Target: type VI secretion system protein TssL, long form, from unclassified Pseudoalteromonas (possibly one domain of it).

Target sequence: MVVKKSNDRIRISIKSESLFNQGNSQLLPSFQPILEKLALSLEGTKGRILITGHTDDTPISTDRYPSNWHLSLARATQVANSMAKSTNLSGRLWPEGKGAAEPIASNSDSASRSLNRRIEIDLLF

Starting nanobody, numbered sequentially along the chain: QVQLVESGGGLVQAGGSLRLSCAASGSIDMIILMGWYRQAPGKQRELVAAIRLRRKTIYADSVKGRFTLSRDNAKNTVYLQMNSLKPEDTAVYYCNVFSDGAYWGQGTQVTVSS

Here is the predicted structure of the unmutated complex.
């Protein structure tokens, strides 16, 4: 979990492997308490909370996830649902999927590709 | 765990109209997308229209101005009003609901004769 502050937001970046098994959007039980604590800490703040899913460029196409975009959106949605439990955040949470469209590292080697497989949680000022 | 009930397909002459409906039920935490895809023989399934919570409705370019998607949130139902139908609109139309993944209806045939 990496936290960065900029002029217009606080960004929390989480590797997808910490949150989900490969190829699905079900949250790992081990991370659910961490998302709950994060959600509780955000209750004392104002503003929109963007939850953005990202994949690497390995294409997927299944009936459940027709594209990388769909997988990324489903993952962001499940994070938002988890954060909304037992909190007042539900109207502030905006899940989005970007698929592979916004890499932060090369897709040419395993270590760089793993950086692209991520969830970004942005508190907008 | 989501069930989709589709209705409204059929045979219609070119220039005519049809209205499709799709009702979602079952265990759904948060529906993000509801809409319709279609698949003509020998072609890939393509998006027709989708409505997203707190976002604009999206239409395929080929149907803009002719098709209208609407949603009844209390019933978890979407409606596709199809006007000025053309033979190239002939396809199986699939209801789609998206939340923790995609859920698909069984498909309903729309046939537009010249």
């Amino acid at each position: 979990m990496v936290v960065k502050k900029s002029n217009d937001r606080i960004r929390i970046s989480i590797k997808s492997e910490s949150l989900f098994n490969q190829g699905n959007s079900q949250l790992l039980p081990s991370f659910q308490p961490i998302l709950e604590k994060l959600a509780l800490s955000l209750e004392g703040t104002k503003g929109r909370i963007l939850i953005t899913g990202h994949t690497d460029d390995t294409p997927i196409s299944t009936d459940r996830y027709p594209s990388n975009w769909h997988l990324s959106l489903a993952r962001a949605t499940q994070v938002a649902n988890s954060m909304a439990k037992s909190t007042n955040l539900s109207g502030r949470l905006w899940p989005e999927g970007k698929g592979a469209a916004e890499p932060i590292a090369s897709n040419s080697d395993s270590a760089s590709r793993s950086l692209n497989r991520r969830i970004e949680i942005d508190l907008l000022f | 765990q989501v069930q989709l009930v589709e209705s409204g397909g059929g045979l219609v002459q070119a220039g005519g109209s049809l209205r499709l409906s799709c009702a979602a039920s079952g265990s759904i935490d948060m529906i993000i997308l509801m809409g319709w895809y279609r698949q003509a023989p020998g072609k890939q399934r393509e998006l027709v229209a989708a409505i997203r919570l707190r976002r604009k409705t999206i239409y395929a370019d080929s149907v803009k101005g002719r098709f209208t998607l609407s949603r009844d949130n209390a019933k978890n139902t979407v409606y596709l009003q199809m006007n000025s139908l053309k033979p190239e609109d002939t396809a199986v139309y699939y209801c789609n609901v998206f939340s923790d993944g995609a859920y698909w209806g069984q498909g309903t045939q729309v046939t537009v004769s010249s």

No structure or effect described here has been measured in the laboratory; all are computed predictions.

## Variant 1: M30S + R52D

M30S in CDR1 and R52D in CDR2 are together predicted to weaken binding by a large margin, so the parent sequence stays as it is. In the parent, M30 rests against target N81, while R52 hydrogen-bonds to the backbone of target P95 and forms a salt bridge with target E96. The variant has no reliable modelled placement, so its new contacts cannot be read. An acid at 52 probably repels E96, but the two substitutions are not separated.

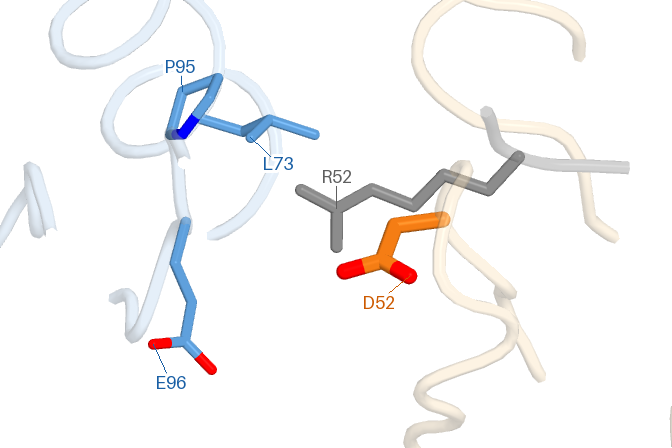
Close-up of R52D, with the old side chain gray, the new one orange and target residues L73, P95 and E96 blue. These views use one predicted model apiece and draw its polar contacts as dashes; the text counts only contacts that most of the models share.

## Variant 2: R52L + G101R

With R52L in CDR2 and G101R in CDR3, predicted affinity falls sharply, and neither substitution is kept. R52 again starts with its hydrogen bond to the P95 backbone and its salt bridge to E96 on the target. G101 makes only light contact with target R64, Y65 and A74. The model does not settle on a trustworthy pose. Leucine cannot replace the charge of R52, and R101 would bring a positive charge near R64; either may contribute.

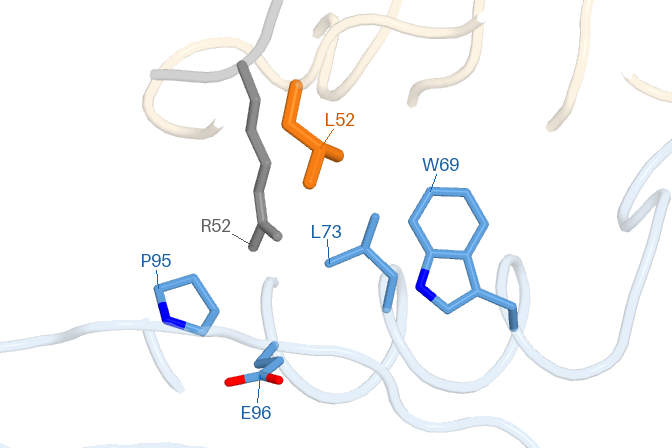
Close-up of R52L, with target residues W69, L73, P95 and E96.

## Variant 3: I32F + R54L

I32F in CDR1 joined to R54L in CDR2 is predicted to impair binding severely; the parent sequence is retained. I32 sits against target L73 and T77. R54 hydrogen-bonds to the backbone of target L93 and lies against W94. No dependable interface is modelled for the variant. Leucine lacks the polar group that R54 uses, which may matter, but this pair cannot show how much each change costs.

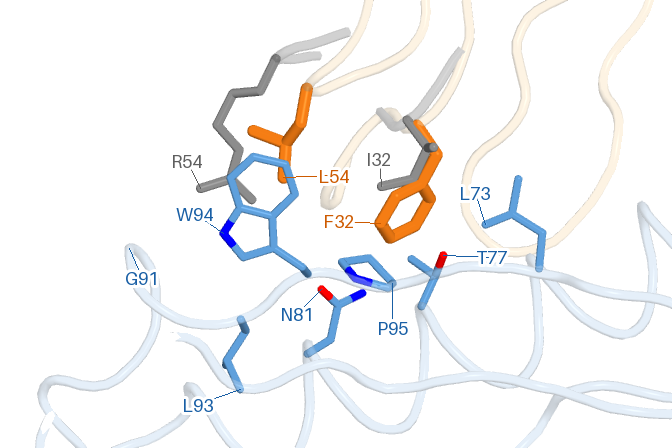
Close-up of I32F + R54L, laid onto the earlier design's pose, with target residues L73, T77, N81, G91, L93, W94 and P95.

## Variant 4: M30Q + A102E

Computed binding goes down by a wide margin when M30Q in CDR1 is combined with A102E in CDR3, and the parent sequence does not change. M30 touches target N81. A102 shares a backbone-to-backbone hydrogen bond with target R64 and sits against R64 and P66. The variant's own contacts are too uncertain to interpret. Glutamate is much larger than alanine and may not fit this close contact, despite a charge opposite to R64's.

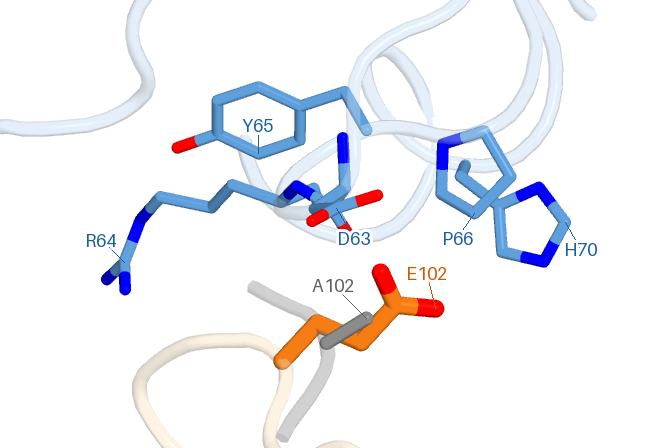
Close-up of A102E, laid onto the earlier design's pose, with target residues D63, R64, Y65, P66 and H70.

## Variant 5: I32L

The single substitution I32L, in CDR1, is predicted to weaken binding greatly, so I32 remains. It contacts target L73 and T77, and leucine is an equally greasy side chain of the same size. Even so, the model finds no convincing placement for the variant. The contacts do not explain so large a drop; hydrophobic character alone is evidently not enough here.

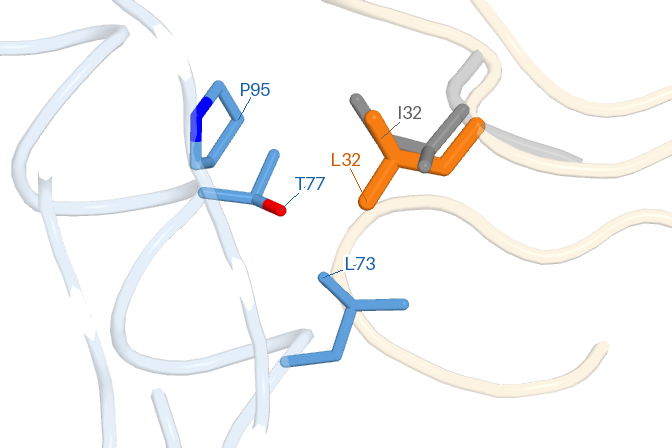
Close-up of I32L, with target residues L73, T77 and P95.

## Variant 6: R55S + F98N

For R55S in CDR2 plus F98N in CDR3, the prediction is a steep loss of affinity, and both parent residues stay. R55 lies against target W94 and forms a salt bridge with E96. F98 is buried against H70, L73 and A74 of the target. With no secure pose for the variant, the losses cannot be divided. Serine gives up a charge and asparagine gives up a greasy aromatic ring, so either could hurt.

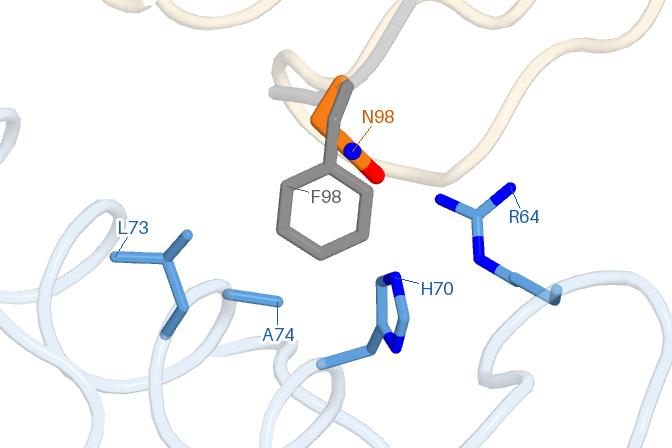
Close-up of F98N, laid onto the earlier design's pose, with target residues R64, H70, L73 and A74.

## Variant 7: R55G + G101P

R55G in CDR2 and G101P in CDR3 are together predicted to impair binding heavily, leaving the parent sequence in place. Glycine removes the whole side chain that meets target W94 and E96. At 101, where the parent only grazes R64, Y65 and A74, proline stiffens the loop. The variant's position on the target is unresolved, and either the missing charge or the stiffer loop may be responsible.

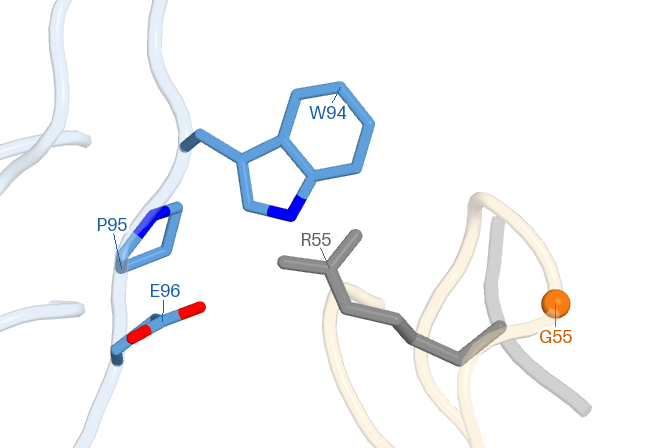
Close-up of R55G, with target residues W94, P95 and E96.

## Variant 8: M30N + A102Y

Combining M30N in CDR1 with A102Y in CDR3 sends predicted affinity far down, and neither change is carried forward. The parent's M30 contacts target N81, and its A102 pairs backbone to backbone with target R64 while resting on R64 and P66. The variant has no interface that can be read with confidence. Tyrosine's bulk may be hard to accommodate at 102, although M30N changes at the same time.

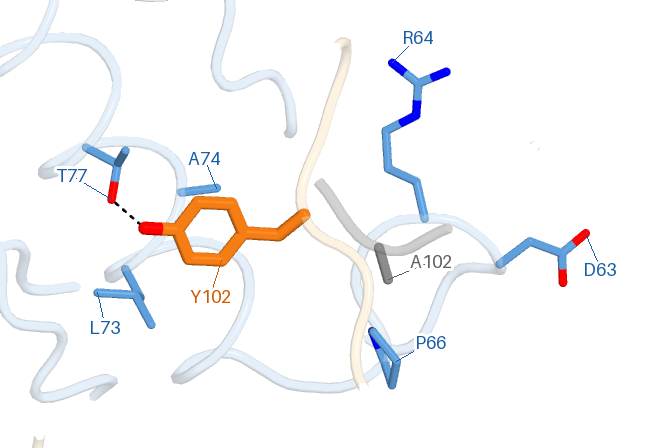
Close-up of A102Y, with target residues D63, R64, P66, L73, A74 and T77.

## Variant 9: L33Y

L33Y, a single substitution in CDR1, is predicted to strengthen binding, and Y33 is carried into the parent sequence. L33 rests on target W69; Y33 keeps that contact and adds a hydrogen bond to target H70. Elsewhere, D29 now touches N81, M30 gains a backbone hydrogen bond to N81, and Y103 hydrogen-bonds to R64. In exchange, R52 loses its contacts with P95 and E96, and R55 leaves W94. A likely reason for the gain is that tyrosine is both aromatic and polar.

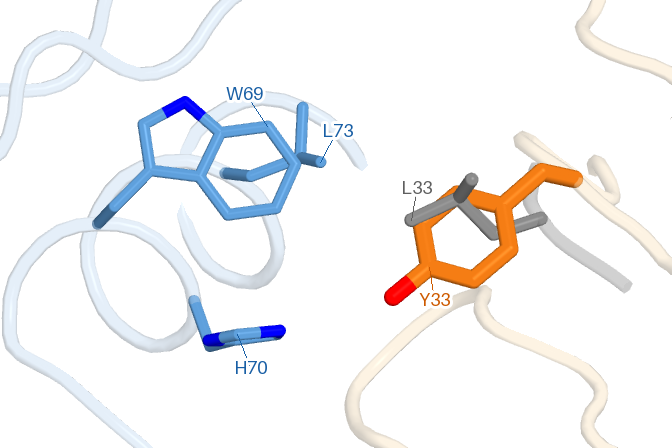
Close-up of L33Y, with target residues W69, H70 and L73.

## Variant 10: D100N

With D100N in CDR3, computed binding drops plainly, though not drastically, and D100 is kept. Its backbone hydrogen-bonds to target S25 and R64, and its side chain forms a salt bridge with R64 and lies against Q78. N100 preserves the backbone bonds and the Q78 contact, but has an ordinary hydrogen bond to R64 instead of the salt bridge. The lost negative charge probably accounts for the decline.

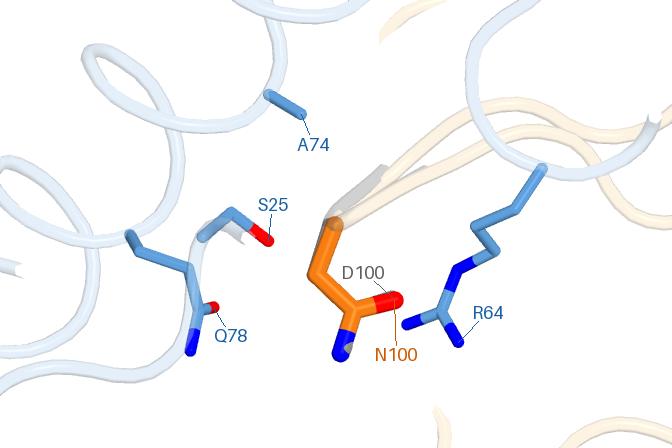
Close-up of D100N, with target residues S25, R64, A74 and Q78.

## Variant 11: F98D

F98D, alone in CDR3, is predicted to weaken binding drastically; the parent sequence keeps F98. The phenylalanine sits against target H70, L73 and A74. No reliable pose emerges with aspartate there. A charged side chain is poorly suited to the greasy surface of L73 and A74, which is the probable cause.

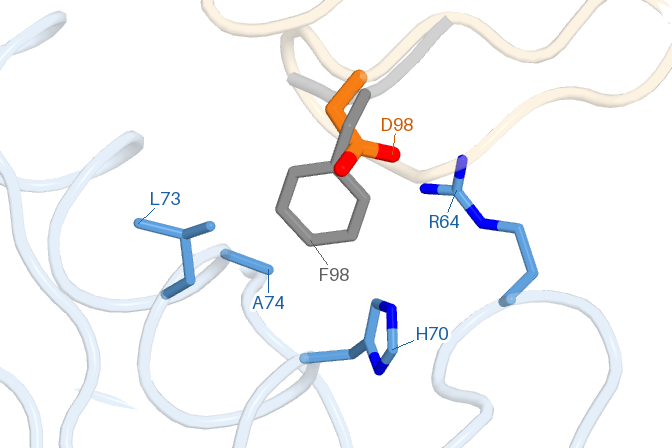
Close-up of F98D, laid onto the earlier design's pose, with target residues R64, H70, L73 and A74.

## Variant 12: Y33L + F98D

Y33L in CDR1 together with F98D in CDR3 is predicted to impair binding very strongly, so Y33 and F98 both stay. Y33L would give up the hydrogen bond to target H70, and F98D the contact with H70, L73 and A74. The variant's placement is again unreliable. Because F98D alone already causes a large fall, this pair says little about Y33L.

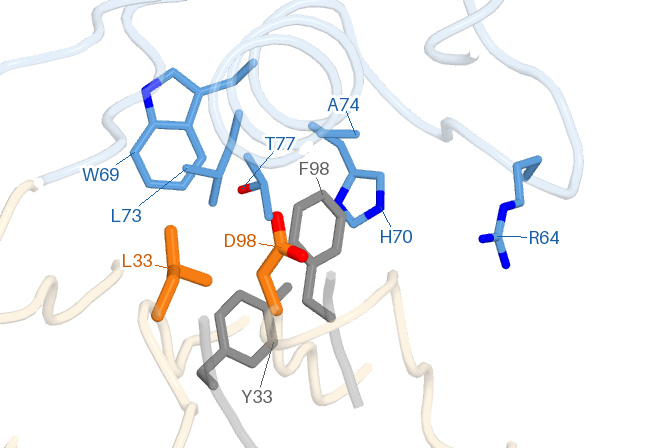
Close-up of F98D + Y33L, with target residues R64, W69, H70, L73, A74 and T77.

## Variant 13: D100L

Predicted affinity falls a long way with D100L in CDR3, and D100 remains. The parent aspartate has its salt bridge to target R64, its backbone bonds to S25 and R64, and its contact with Q78. The model cannot place the leucine variant securely. Leucine can neither pair with R64's charge nor hydrogen-bond through its side chain, which fits a larger loss than asparagine's.

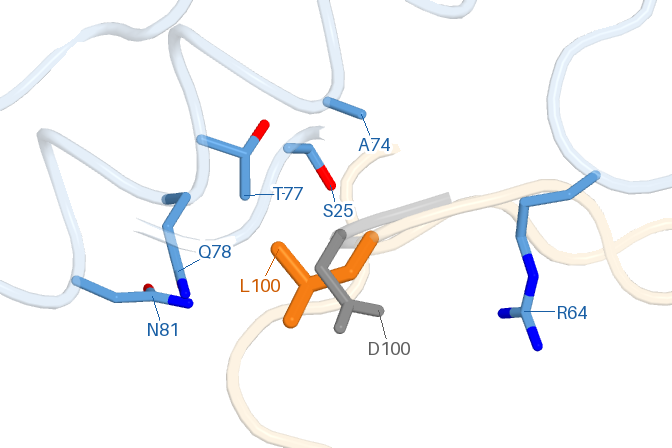
Close-up of D100L, with target residues S25, R64, A74, T77, Q78 and N81.

## Variant 14: M30G + S99I

M30G in CDR1 plus S99I in CDR3 takes computed binding sharply down, and the parent sequence is unchanged. M30 now lies against target A80 and P95, with a backbone hydrogen bond to N81; S99 only brushes A74 and T77. The variant yields no interpretable interface. Glycine removes the side chain that meets A80 and P95, a plausible cost, but S99I may also contribute.

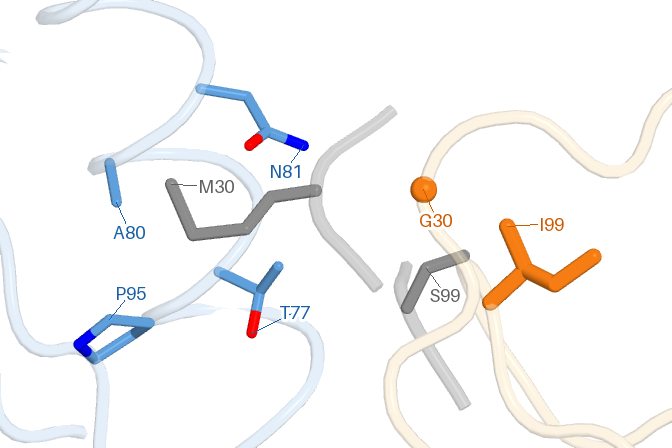
Close-up of M30G + S99I, with target residues T77, A80, N81 and P95.

## Variant 15: R54L

R54L by itself, in CDR2, is predicted to weaken binding markedly, by a large step, so R54 is retained. Its side chain hydrogen-bonds to the backbone of target S90 and L93 and lies against G91 and W94. The leucine variant has no well-supported pose. Leucine can still make greasy contacts but cannot hydrogen-bond, which probably explains the loss.

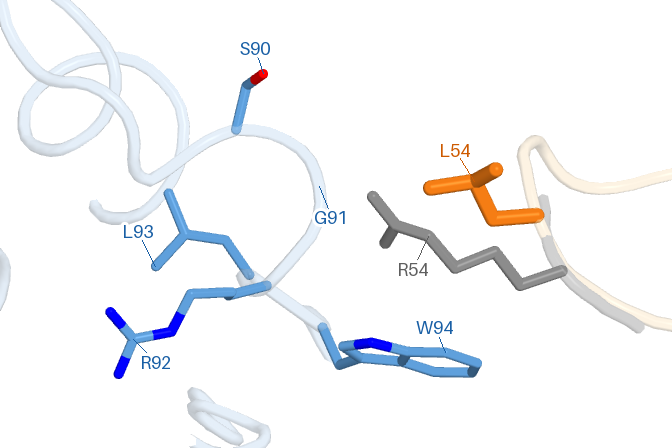
Close-up of R54L, with target residues S90, G91, R92, L93 and W94.

## Variant 16: D29L + I32M

The CDR1 pair D29L and I32M is predicted to improve binding, and both substitutions enter the parent sequence. L29 stays against target N81, as D29 did, and M32 keeps I32's contacts with L73, T77 and P95. The listed contacts are therefore the same and do not explain the gain. Nor can it be assigned to either substitution, since neither is tried alone in this parent.

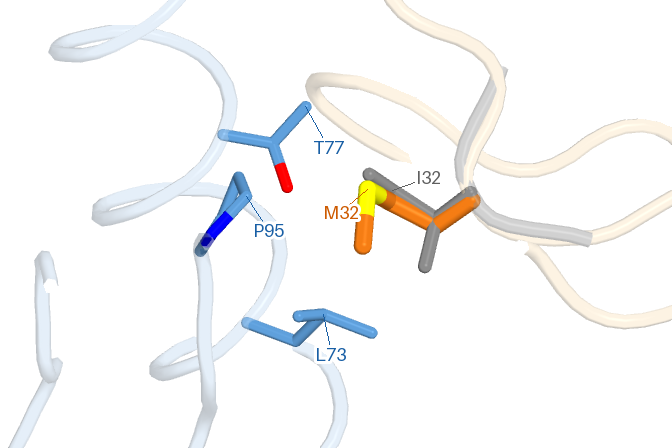
Close-up of I32M, with target residues L73, T77 and P95.

## Final design

The overall best carries D29L, I32M and L33Y. Its predicted binding is far better than the starting design's, though confidence in the modelled interface is only moderate.

Final sequence: QVQLVESGGGLVQAGGSLRLSCAASGSILMIMYMGWYRQAPGKQRELVAAIRLRRKTIYADSVKGRFTLSRDNAKNTVYLQMNSLKPEDTAVYYCNVFSDGAYWGQGTQVTVSS

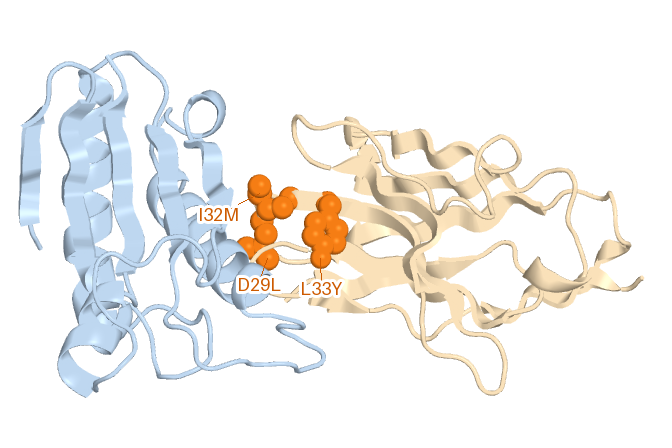
The whole final complex, with the target pale blue, the binder pale orange and the side chains that differ from the start shown as orange spheres.

## What this target wants from a binder

The predictions favor a greasy, partly aromatic center with charged or polar anchors around it. At 98, keep phenylalanine against target H70, L73 and A74, and avoid aspartate; asparagine also fails, but only alongside R55S. At 33, tyrosine is favored over leucine, meeting W69 and H70. At 32, methionine is acceptable beside L29, whereas leucine fails alone in the earlier parent, so similar greasy residues are not interchangeable.

Position 100 wants a negative charge facing R64: asparagine is worse and leucine far worse. Position 54 wants arginine, which reaches the backbone of the 90–93 stretch; leucine fails there.

Other lessons are less certain. Small or polar replacements of M30 all fail, but always with a partner. Large residues at 102 fail too, each paired with an M30 change, so a small residue is the cautious choice. Losses at R52 and R55 are likewise shared, and neither arginine has a listed contact in the final model. W104, which hydrogen-bonds to the backbone of D63, is never varied; keeping it is prudent rather than proven.